# Designing a minibinder against a Bacillales AMP-dependent synthetase/ligase domain

The target is an AMP-dependent synthetase/ligase domain-containing protein from Bacillales, and the sequence used may represent just one domain.

Target sequence: MNTVHIKFWPKRLTKTLTTPKTTLYDNLVVTARRYPDKTAVYYYGAQYSYQEILQQVNNLAGYLQQKLDVQPGDRVILYMQNSPQYLIAFYAILRARAIVVPINPMNTTNELSYYIKDCEVKTAIVGQELFPQIEPLQGSTSLEHIIVATYSDYLPEELKIDNLSSELTAPRKENLKGACLKSP

The site centers on a target strand running through Ala40, Val41, Tyr42 and Tyr43, flanked by helices and loops. The 72-residue binder lays its first strand alongside it.

Starting binder: SGNLMVFQMPSDDDDDDDFDFYIFFSPSPFFNGPPGKLKLEDFKPVYEVIDDEKDKKNFLKAAKESIKQYNS

A model of the two together, with the target as the first chain:
């Protein structure tokens, strides 16, 4: 057995892929209103409150809709490891009334090309380490916009763990196209 | 180690003050290869920063379940 990936995605999040998508986003809004200062996300000692997560979700959804012209019913690729940015992107796509197309990070350029063409995807939200896989498809397919997530943007400033992979700790690369999910 | 992200939301049951933890752990060979068995100590970065005792109890329950599933 070479590699095991374990993801414990909540059944409630899975159910929203078969029900109205605004219901899942509405649950986040209600929770953030009731518990604005409560921690929603833990990431290696960093903590993000519901208010912070909702604000970042709404900011990204606004960017998708107003700057990238994402329309209701559009498909948006989500191609990254599980992370705060994954969660934020997932909810932001739902807030924009778009459809999440989750792509396994082990997929390569050829497999991505198939999904992009089959779904006529214009926008992708991608982990920084995966950008080289998807970059060749920008402009040569329907793919127009790539938003890059850098996992270290959500790590604590004083990281007290020394066994993280280089992809998690890698600093933001300045030459990549797209918006950073975490604004200064 | 892998990528460890933890998210909590109110439980589906009738207890509005009770929260469930969702643990997203991806031991990716792409980064560092798969770890051996998952241990409770691997979750220390999370449980040592949880201040609320009820939340900590709920997290440790979820972590133990995750360990059982991963190690099986």
């Amino acid at each position: 057995m070479n590699t095991v990936h374990i993801k414990f995605w909540p059944k409630r999040l899975t159910k929203t892929l078969t029900t109205p998508k605004t219901t899942l986003y509405d649950n986040l809004v209600v929770t953030a209103r009731r518990y604005p200062d409560k921690t929603a996300v833990y990431y290696y000692g960093a903590q993000y409150s519901y208010q912070e997560i909702l604000q970042q979700v709404n900011n990204l959804a606004g960017y998708l809709q107003q700057k990238l012209d994402v329309q209701p019913g559009d498909r948006v690729i989500l191609y990254m490891q599980n992370s705060p940015q994954y969660l934020i992107a997932f909810y932001a796509i739902l807030r924009a009334r778009a459809i999440v197309v989750p792509i396994n990070p082990m997929n390569t350029t050829n497999e991505l090309s198939y999904y992009i063409k089959d779904c006529e995807v214009k926008t992708a939200i991608v982990g920084q380490e995966l950008f080289p896989q998807i970059e060749p498809l920008q402009g040569s397919t329907s793919l127009e916009h790539i938003i890059v997530a850098t996992y270290s943007d959500y790590l604590p400033e004083e990281l007290k763990i020394d066994n993280l992979s280089s992809e998690l700790t890698a600093p933001r690369k300045e030459n990549l196209k797209g918006a950073c999910l975490k604004s200064p | 180690s892998g990528n460890l992200m933890v998210f909590q939301m109110p439980s589906d049951d009738d207890d509005d003050d009770d929260f469930d933890f969702y643990i997203f752990f991806s031991p990716s060979p792409f980064f560092n290869g798969p770890p051996g068995k998952l241990k409770l100590e691997d979750f220390k970065p999370v449980y040592e920063v949880i201040d609320d005792e009820k939340d900590k109890k709920n997290f440790l329950k979820a972590a133990k379940e995750s360990i059982k599933q991963y190690n099986s």

All structures and effects described here are computed predictions, assessed at the binding interface, and none is measured. Each design modifies the running best, initially the starting binder, and replacements always refer to binder positions.

## M5L/I23Y

Binder Met5 rests against target Val41, Tyr43, Ser83 and Pro84, while Ile23 grazes target Phe8. Should the binder carry M5L/I23Y, its predicted affinity will fall sharply. No reliable bound arrangement emerges, so contacts cannot explain the loss.

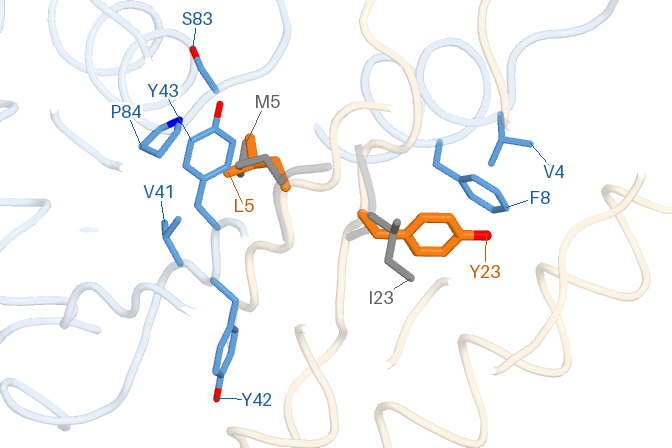
M5L/I23Y near target Phe8, Val41, Tyr43 and Pro84, with old side chains gray, new ones orange and target residues blue. Here and below, any dashes link polar atoms that lie close in one sampled model; the discussion ignores those that don't recur across predictions.

## L4I/S66T

Binder Leu4 packs against target Tyr44 and hydrogen-bonds to it through the backbone; Ser66 meets target Phe8. The predicted affinity conferred by L4I/S66T trails that of the running best. Thr66 still meets Phe8, but Ile4 keeps only the backbone bond, and the binder shifts. Isoleucine, branched nearer the backbone, may reach the ring less well.

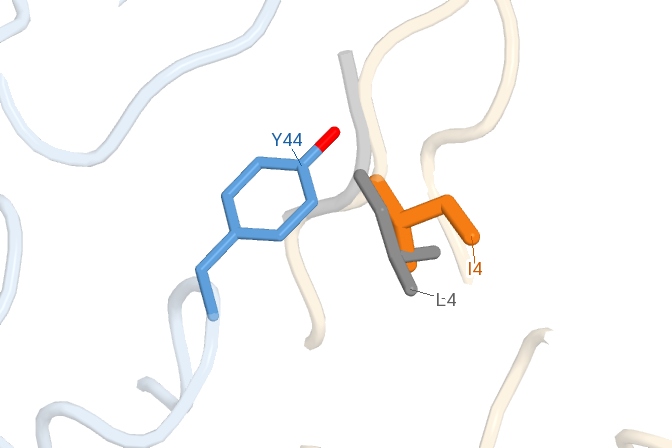
L4I beside target Tyr44.

## M5L/N32H

Binder Met5 occupies the patch around target Val41 and Pro84, and loop residue Asn32 has no lasting contact. With M5L/N32H, the modelled hold on the target is essentially unchanged. Leu5 touches target Asn82, Ser83 and Pro84, while His32 stays free. Leucine seems tolerable here, which casts suspicion on I23Y in the first design. Neither replacement is kept.

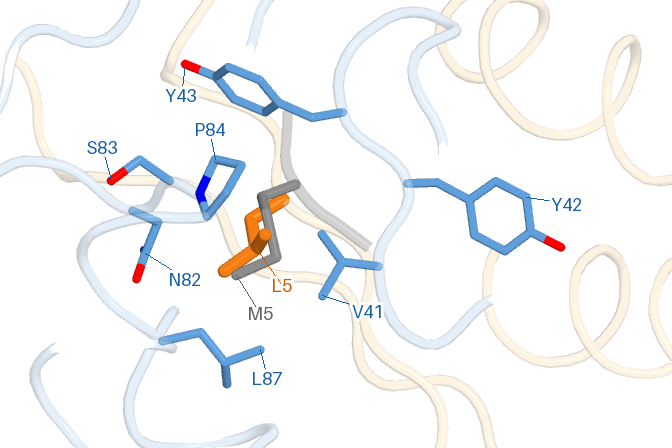
M5L among target Val41, Tyr43, Asn82, Ser83 and Pro84.

## F7W/V49T

Binder Phe7 nestles against target Ala40, Leu87 and Tyr91, and Val49 against target Tyr42 and Gln47. The F7W/V49T form is predicted to grip about as tightly as the running best. Trp7 keeps its neighbors and hydrogen-bonds to target Tyr50; Thr49 bonds to Gln47 but leaves Tyr42. The new polar contacts may merely offset those lost, and the pair is not kept.

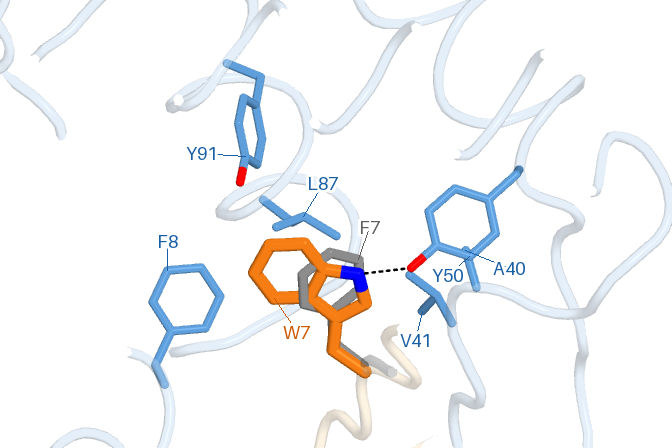
F7W near target Ala40, Tyr50, Leu87 and Tyr91.

## P27F/P45W

Binder Pro27 brushes target Val4, and Pro45, in the first helix, touches target Tyr44 and Ile161. Should the binder carry P27F/P45W, its predicted affinity will rise. Phe27 packs against Val4, while Trp45 spreads across target Tyr42, Tyr43, Tyr44 and Ile161. A broad indole plausibly suits this aromatic surface, although either replacement could contribute. This becomes the running best.

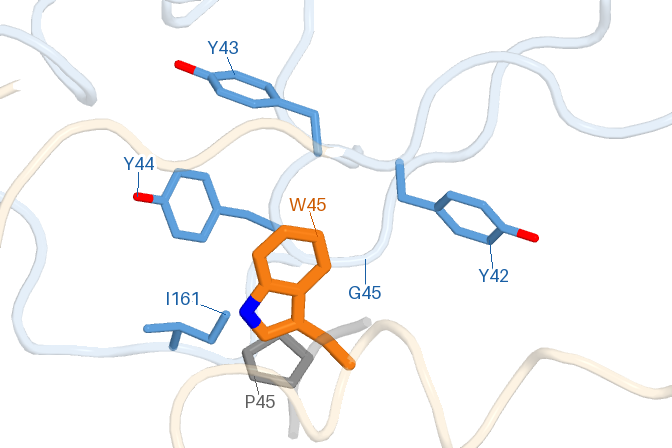
P45W against target Tyr42, Tyr43, Tyr44 and Ile161.

## G2I/V6A

Binder Gly2 makes a backbone hydrogen bond to target Tyr44; Val6 pairs backbones with target Tyr42 and packs against it. The computed affinity conferred by G2I/V6A falls short of the running best. The backbone bonds survive, but Ala6 appears too short to cover Tyr42. Binder Asn3 also loses target Tyr43, perhaps disturbed by its bulkier neighbor.

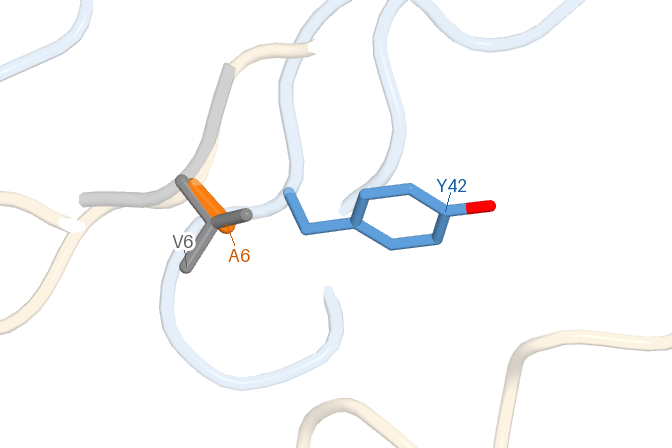
V6A beside target Tyr42.

## V6M/F24R

Binder Val6 lies against target Tyr42, and Phe24, in the second strand, against target Phe8, Trp9, Pro10 and Asn82. With V6M/F24R, the modelled hold loosens greatly. Met6 preserves valine's contacts, whereas Arg24 only skims Phe8. Placing a charge where a ring met a largely nonpolar patch is the likelier cause.

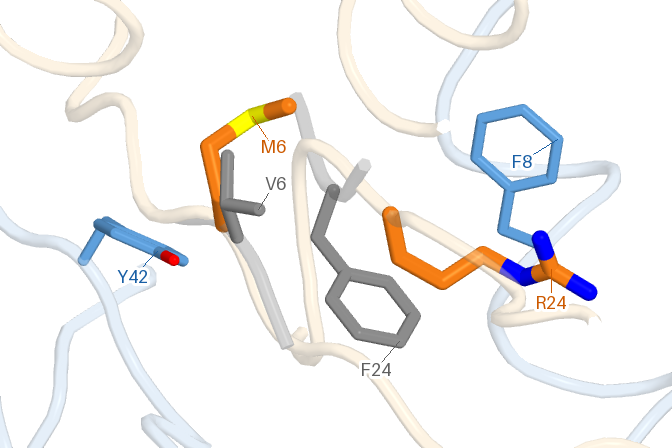
V6M/F24R near target Phe8 and Tyr42, with the earlier binder superimposed on the new pose.

## Q8K/F21Y

Binder Gln8 hydrogen-bonds to target Thr39, Ala40, Tyr42 and Tyr50, while Phe21 brushes Tyr42. The Q8K/F21Y form is predicted to grip more tightly, and becomes the running best. Lys8 retains the backbone bonds to Ala40 and Tyr50, and Tyr21 remains peripheral. Binder Pro10 picks up target Tyr35, but other contacts disappear, leaving the gain unexplained.

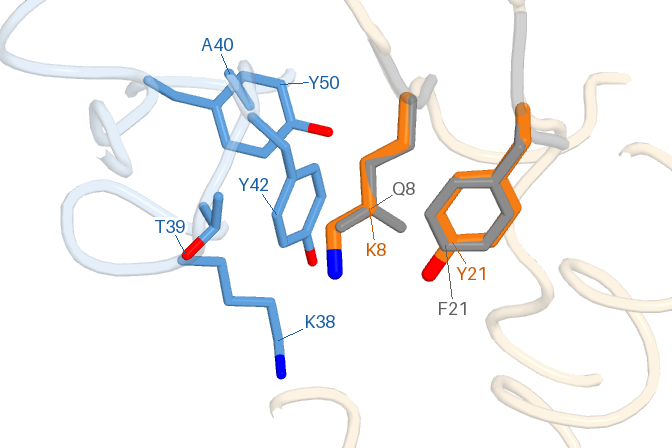
Q8K/F21Y near target Thr39, Ala40, Tyr42 and Tyr50.

## D17A/V46F

Binder Asp17 forms a salt bridge with target Arg34 and a hydrogen bond with target Tyr35; Val46 touches target Tyr42. Should the binder carry D17A/V46F, its predicted affinity will drop steeply. Ala17 loses both polar links. Phe46 reaches target Tyr42, Tyr43 and Tyr44, but the binder shifts and its Trp45 leaves Tyr42. Lost charge pairing and competition between rings are both plausible causes.

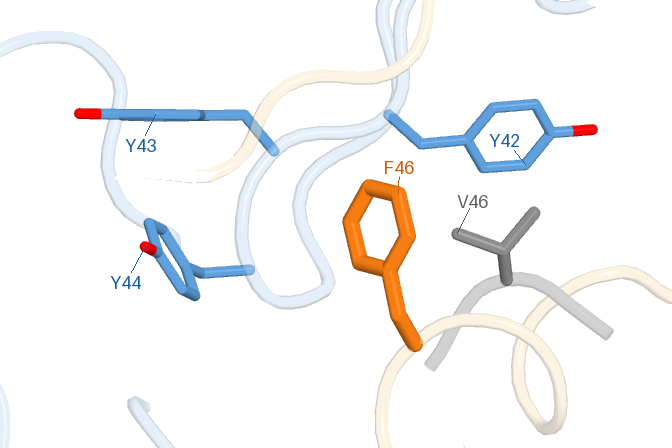
V46F against target Tyr42, Tyr43 and Tyr44.

## S1Q/I23N

Binder Ser1 hydrogen-bonds to the backbone of target Ser165, and Ile23 has no persistent contact. The predicted affinity conferred by S1Q/I23N is below that of the running best. Gln1 only grazes target Gln81, Asn23 meets target Pro10, and the binder repositions. Isoleucine favors strands, so it may have been supporting the binder's own fold.

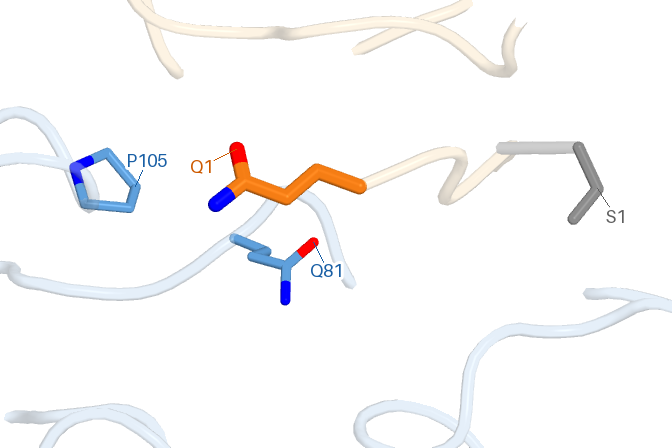
S1Q near target Gln81 and Pro105, with the earlier binder superimposed on the new pose.

## F27P/Y70I

Binder Phe27 now only brushes target Asn2 and Gln81, and Tyr70, in the second helix, has no steady partner. With F27P/Y70I, the modelled hold tightens. Ile70 packs against target Val4, a natural aliphatic match. The restored Pro27 makes little contact but may settle its strand: binder Phe25 gains a backbone bond to target Asn82, and Tyr22 bonds to target Arg12. This becomes the running best.

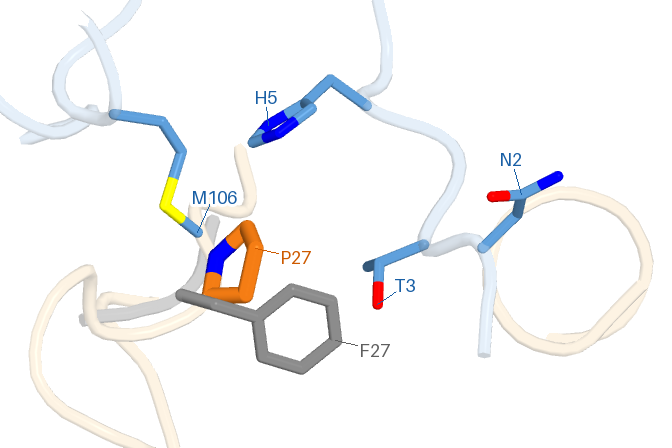
F27P near target Asn2, Thr3, His5 and Met106.

## G2R/K8N

Binder Gly2 bonds through its backbone to target Tyr44, while Lys8 hydrogen-bonds to target Thr39, Ala40 and Tyr50. The G2R/K8N form is predicted to grip far less tightly. Asn8 keeps those bonds, but Arg2 loses its link and the binder moves. As with G2I, a side chain here may crowd the start of the strand.

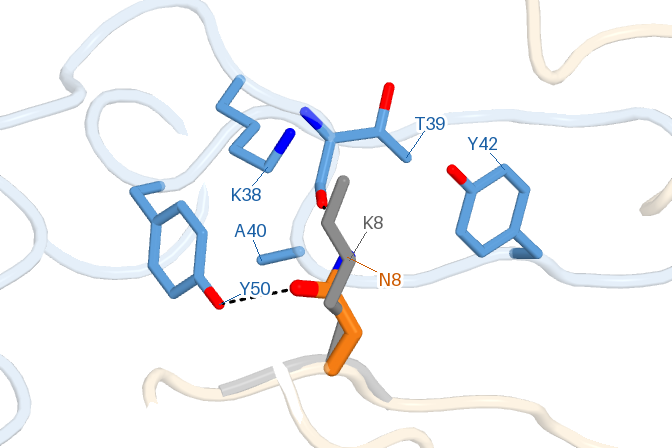
K8N near target Thr39, Ala40 and Tyr50.

## L4Y/F19L

Binder Leu4 sits against target Tyr44, and Phe19 against target Tyr35 and Lys38. Should the binder carry L4Y/F19L, its predicted affinity will fall a long way. The model finds no dependable placement, so neither replacement can be singled out.

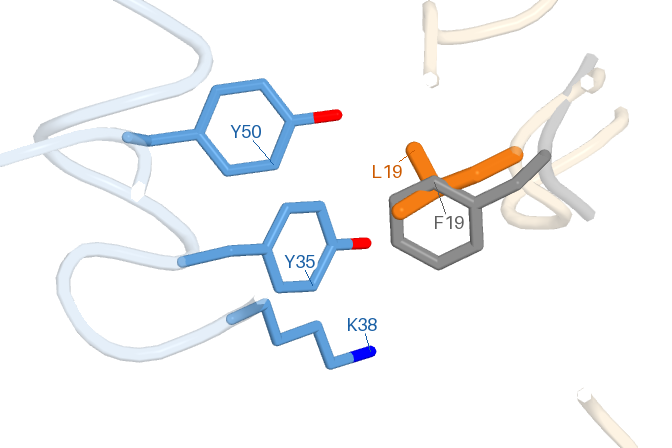
F19L near target Tyr35, Lys38 and Tyr50.

## F24L/V46T

Binder Phe24 contacts target Phe8, Trp9 and Asn82; Val46 contacts target Tyr42. The computed affinity conferred by F24L/V46T lags far behind the running best. Thr46 still meets Tyr42, though with a more polar surface, and Leu24 misses Trp9. Arginine also lost Trp9, suggesting that position 24 needs a ring's reach and flat face.

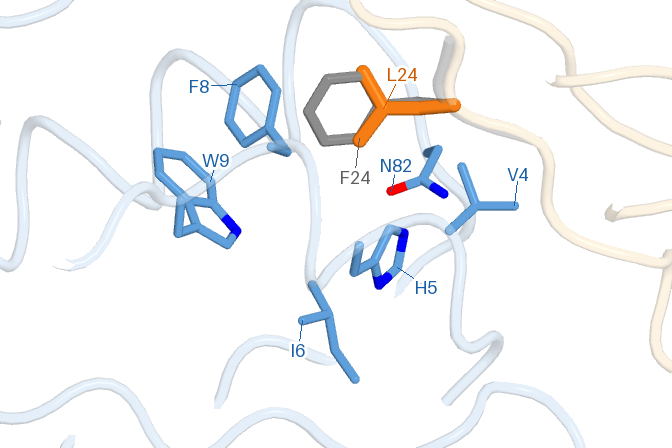
F24L near target Phe8, Trp9 and Asn82.

## K8L/Q69F

Binder Lys8 hydrogen-bonds to target Thr39, Ala40 and Tyr50, and Gln69 grazes target Val4. With K8L/Q69F, the modelled hold loosens. Leu8 trades the Thr39 bond for packing against target Tyr42, and Phe69 meets target Phe8. The added nonpolar contact apparently fails to compensate as binder Met9, Pro10 and Tyr22 each lose an interaction.

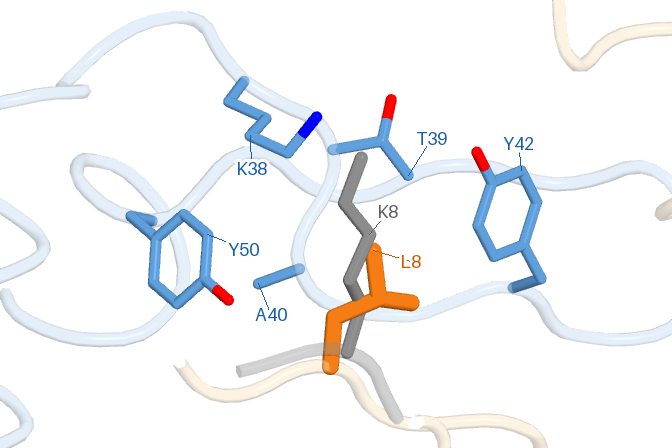
K8L near target Thr39, Ala40, Tyr42 and Tyr50.

## M5W/F25N

Binder Met5 lies among target Val41, Tyr43, Ser83 and Pro84, while the Phe25 backbone bonds to target Asn82. The M5W/F25N form is predicted to grip much less tightly. Trp5 adds target Asn82 and Leu87, but Asn25 disengages, the binder shifts and its Phe7 leaves target Tyr91. The indole may be too bulky, or asparagine may weaken the second strand.

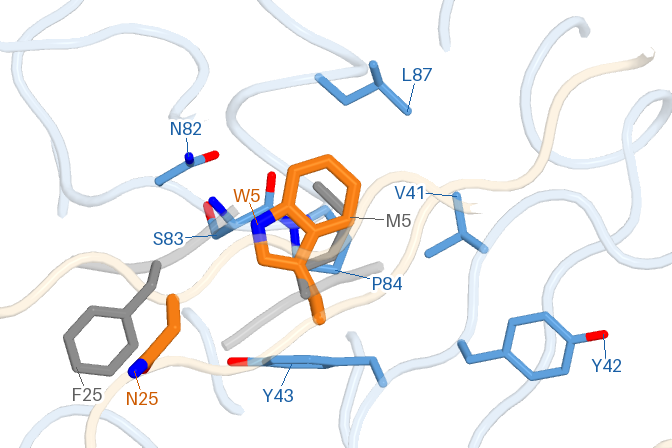
M5W/F25N around target Val41, Tyr43, Asn82, Pro84 and Leu87.

## Y22F/I70P

Binder Tyr22 packs against target Phe8 and Arg12, also hydrogen-bonding to the latter, and Ile70 touches target Val4. Should the binder carry Y22F/I70P, its predicted affinity will fall markedly. Phe22, lacking the hydroxyl, loses the bond and lies against target Arg12 and Leu13. Pro70 leaves Val4 and may disrupt its helix. The binder shifts, and either replacement could be responsible.

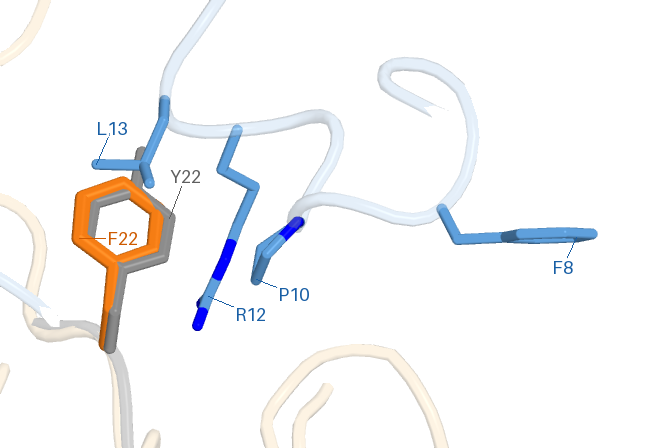
Y22F near target Phe8, Pro10, Arg12 and Leu13.

## The overall best design

The best design is the one produced by F27P/Y70I. Its net changes are Q8K/F21Y/P45W/Y70I, its interface is confidently modelled, and its predicted affinity is far above that of the starting binder.

Final binder: SGNLMVFKMPSDDDDDDDFDYYIFFSPSPFFNGPPGKLKLEDFKWVYEVIDDEKDKKNFLKAAKESIKQINS

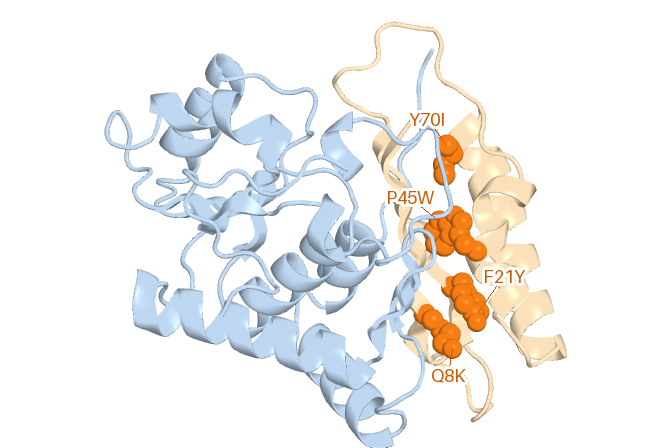
The whole final complex, with the target pale blue, the binder pale orange and side chains that differ from the start as orange spheres.

## What this target wants from a binder

The predictions favor a first strand whose backbone bonds to target Ala40, Tyr42 and Tyr44. Along it, they favor glycine at binder position 2, leucine at 4, methionine or leucine at 5, valine at 6, an aromatic ring at 7 and lysine at 8.

In the second strand, they favor Tyr22 bonding to target Arg12 and Phe24 against target Phe8 and Trp9, with Phe19, Ile23 and Phe25 retained. From the helices, they favor broad Trp45 beside compact Val46 over the target's tyrosines, and Ile70 against target Val4.

The predictions disfavor designs with bulk at position 2, tryptophan at 5, a non-aromatic residue at 24, a second ring at 46 or proline at 70. Because all replacements come in pairs, these individual preferences remain inferences. Extra local contact is a poor guide to predicted affinity when it comes at the cost of contacts elsewhere.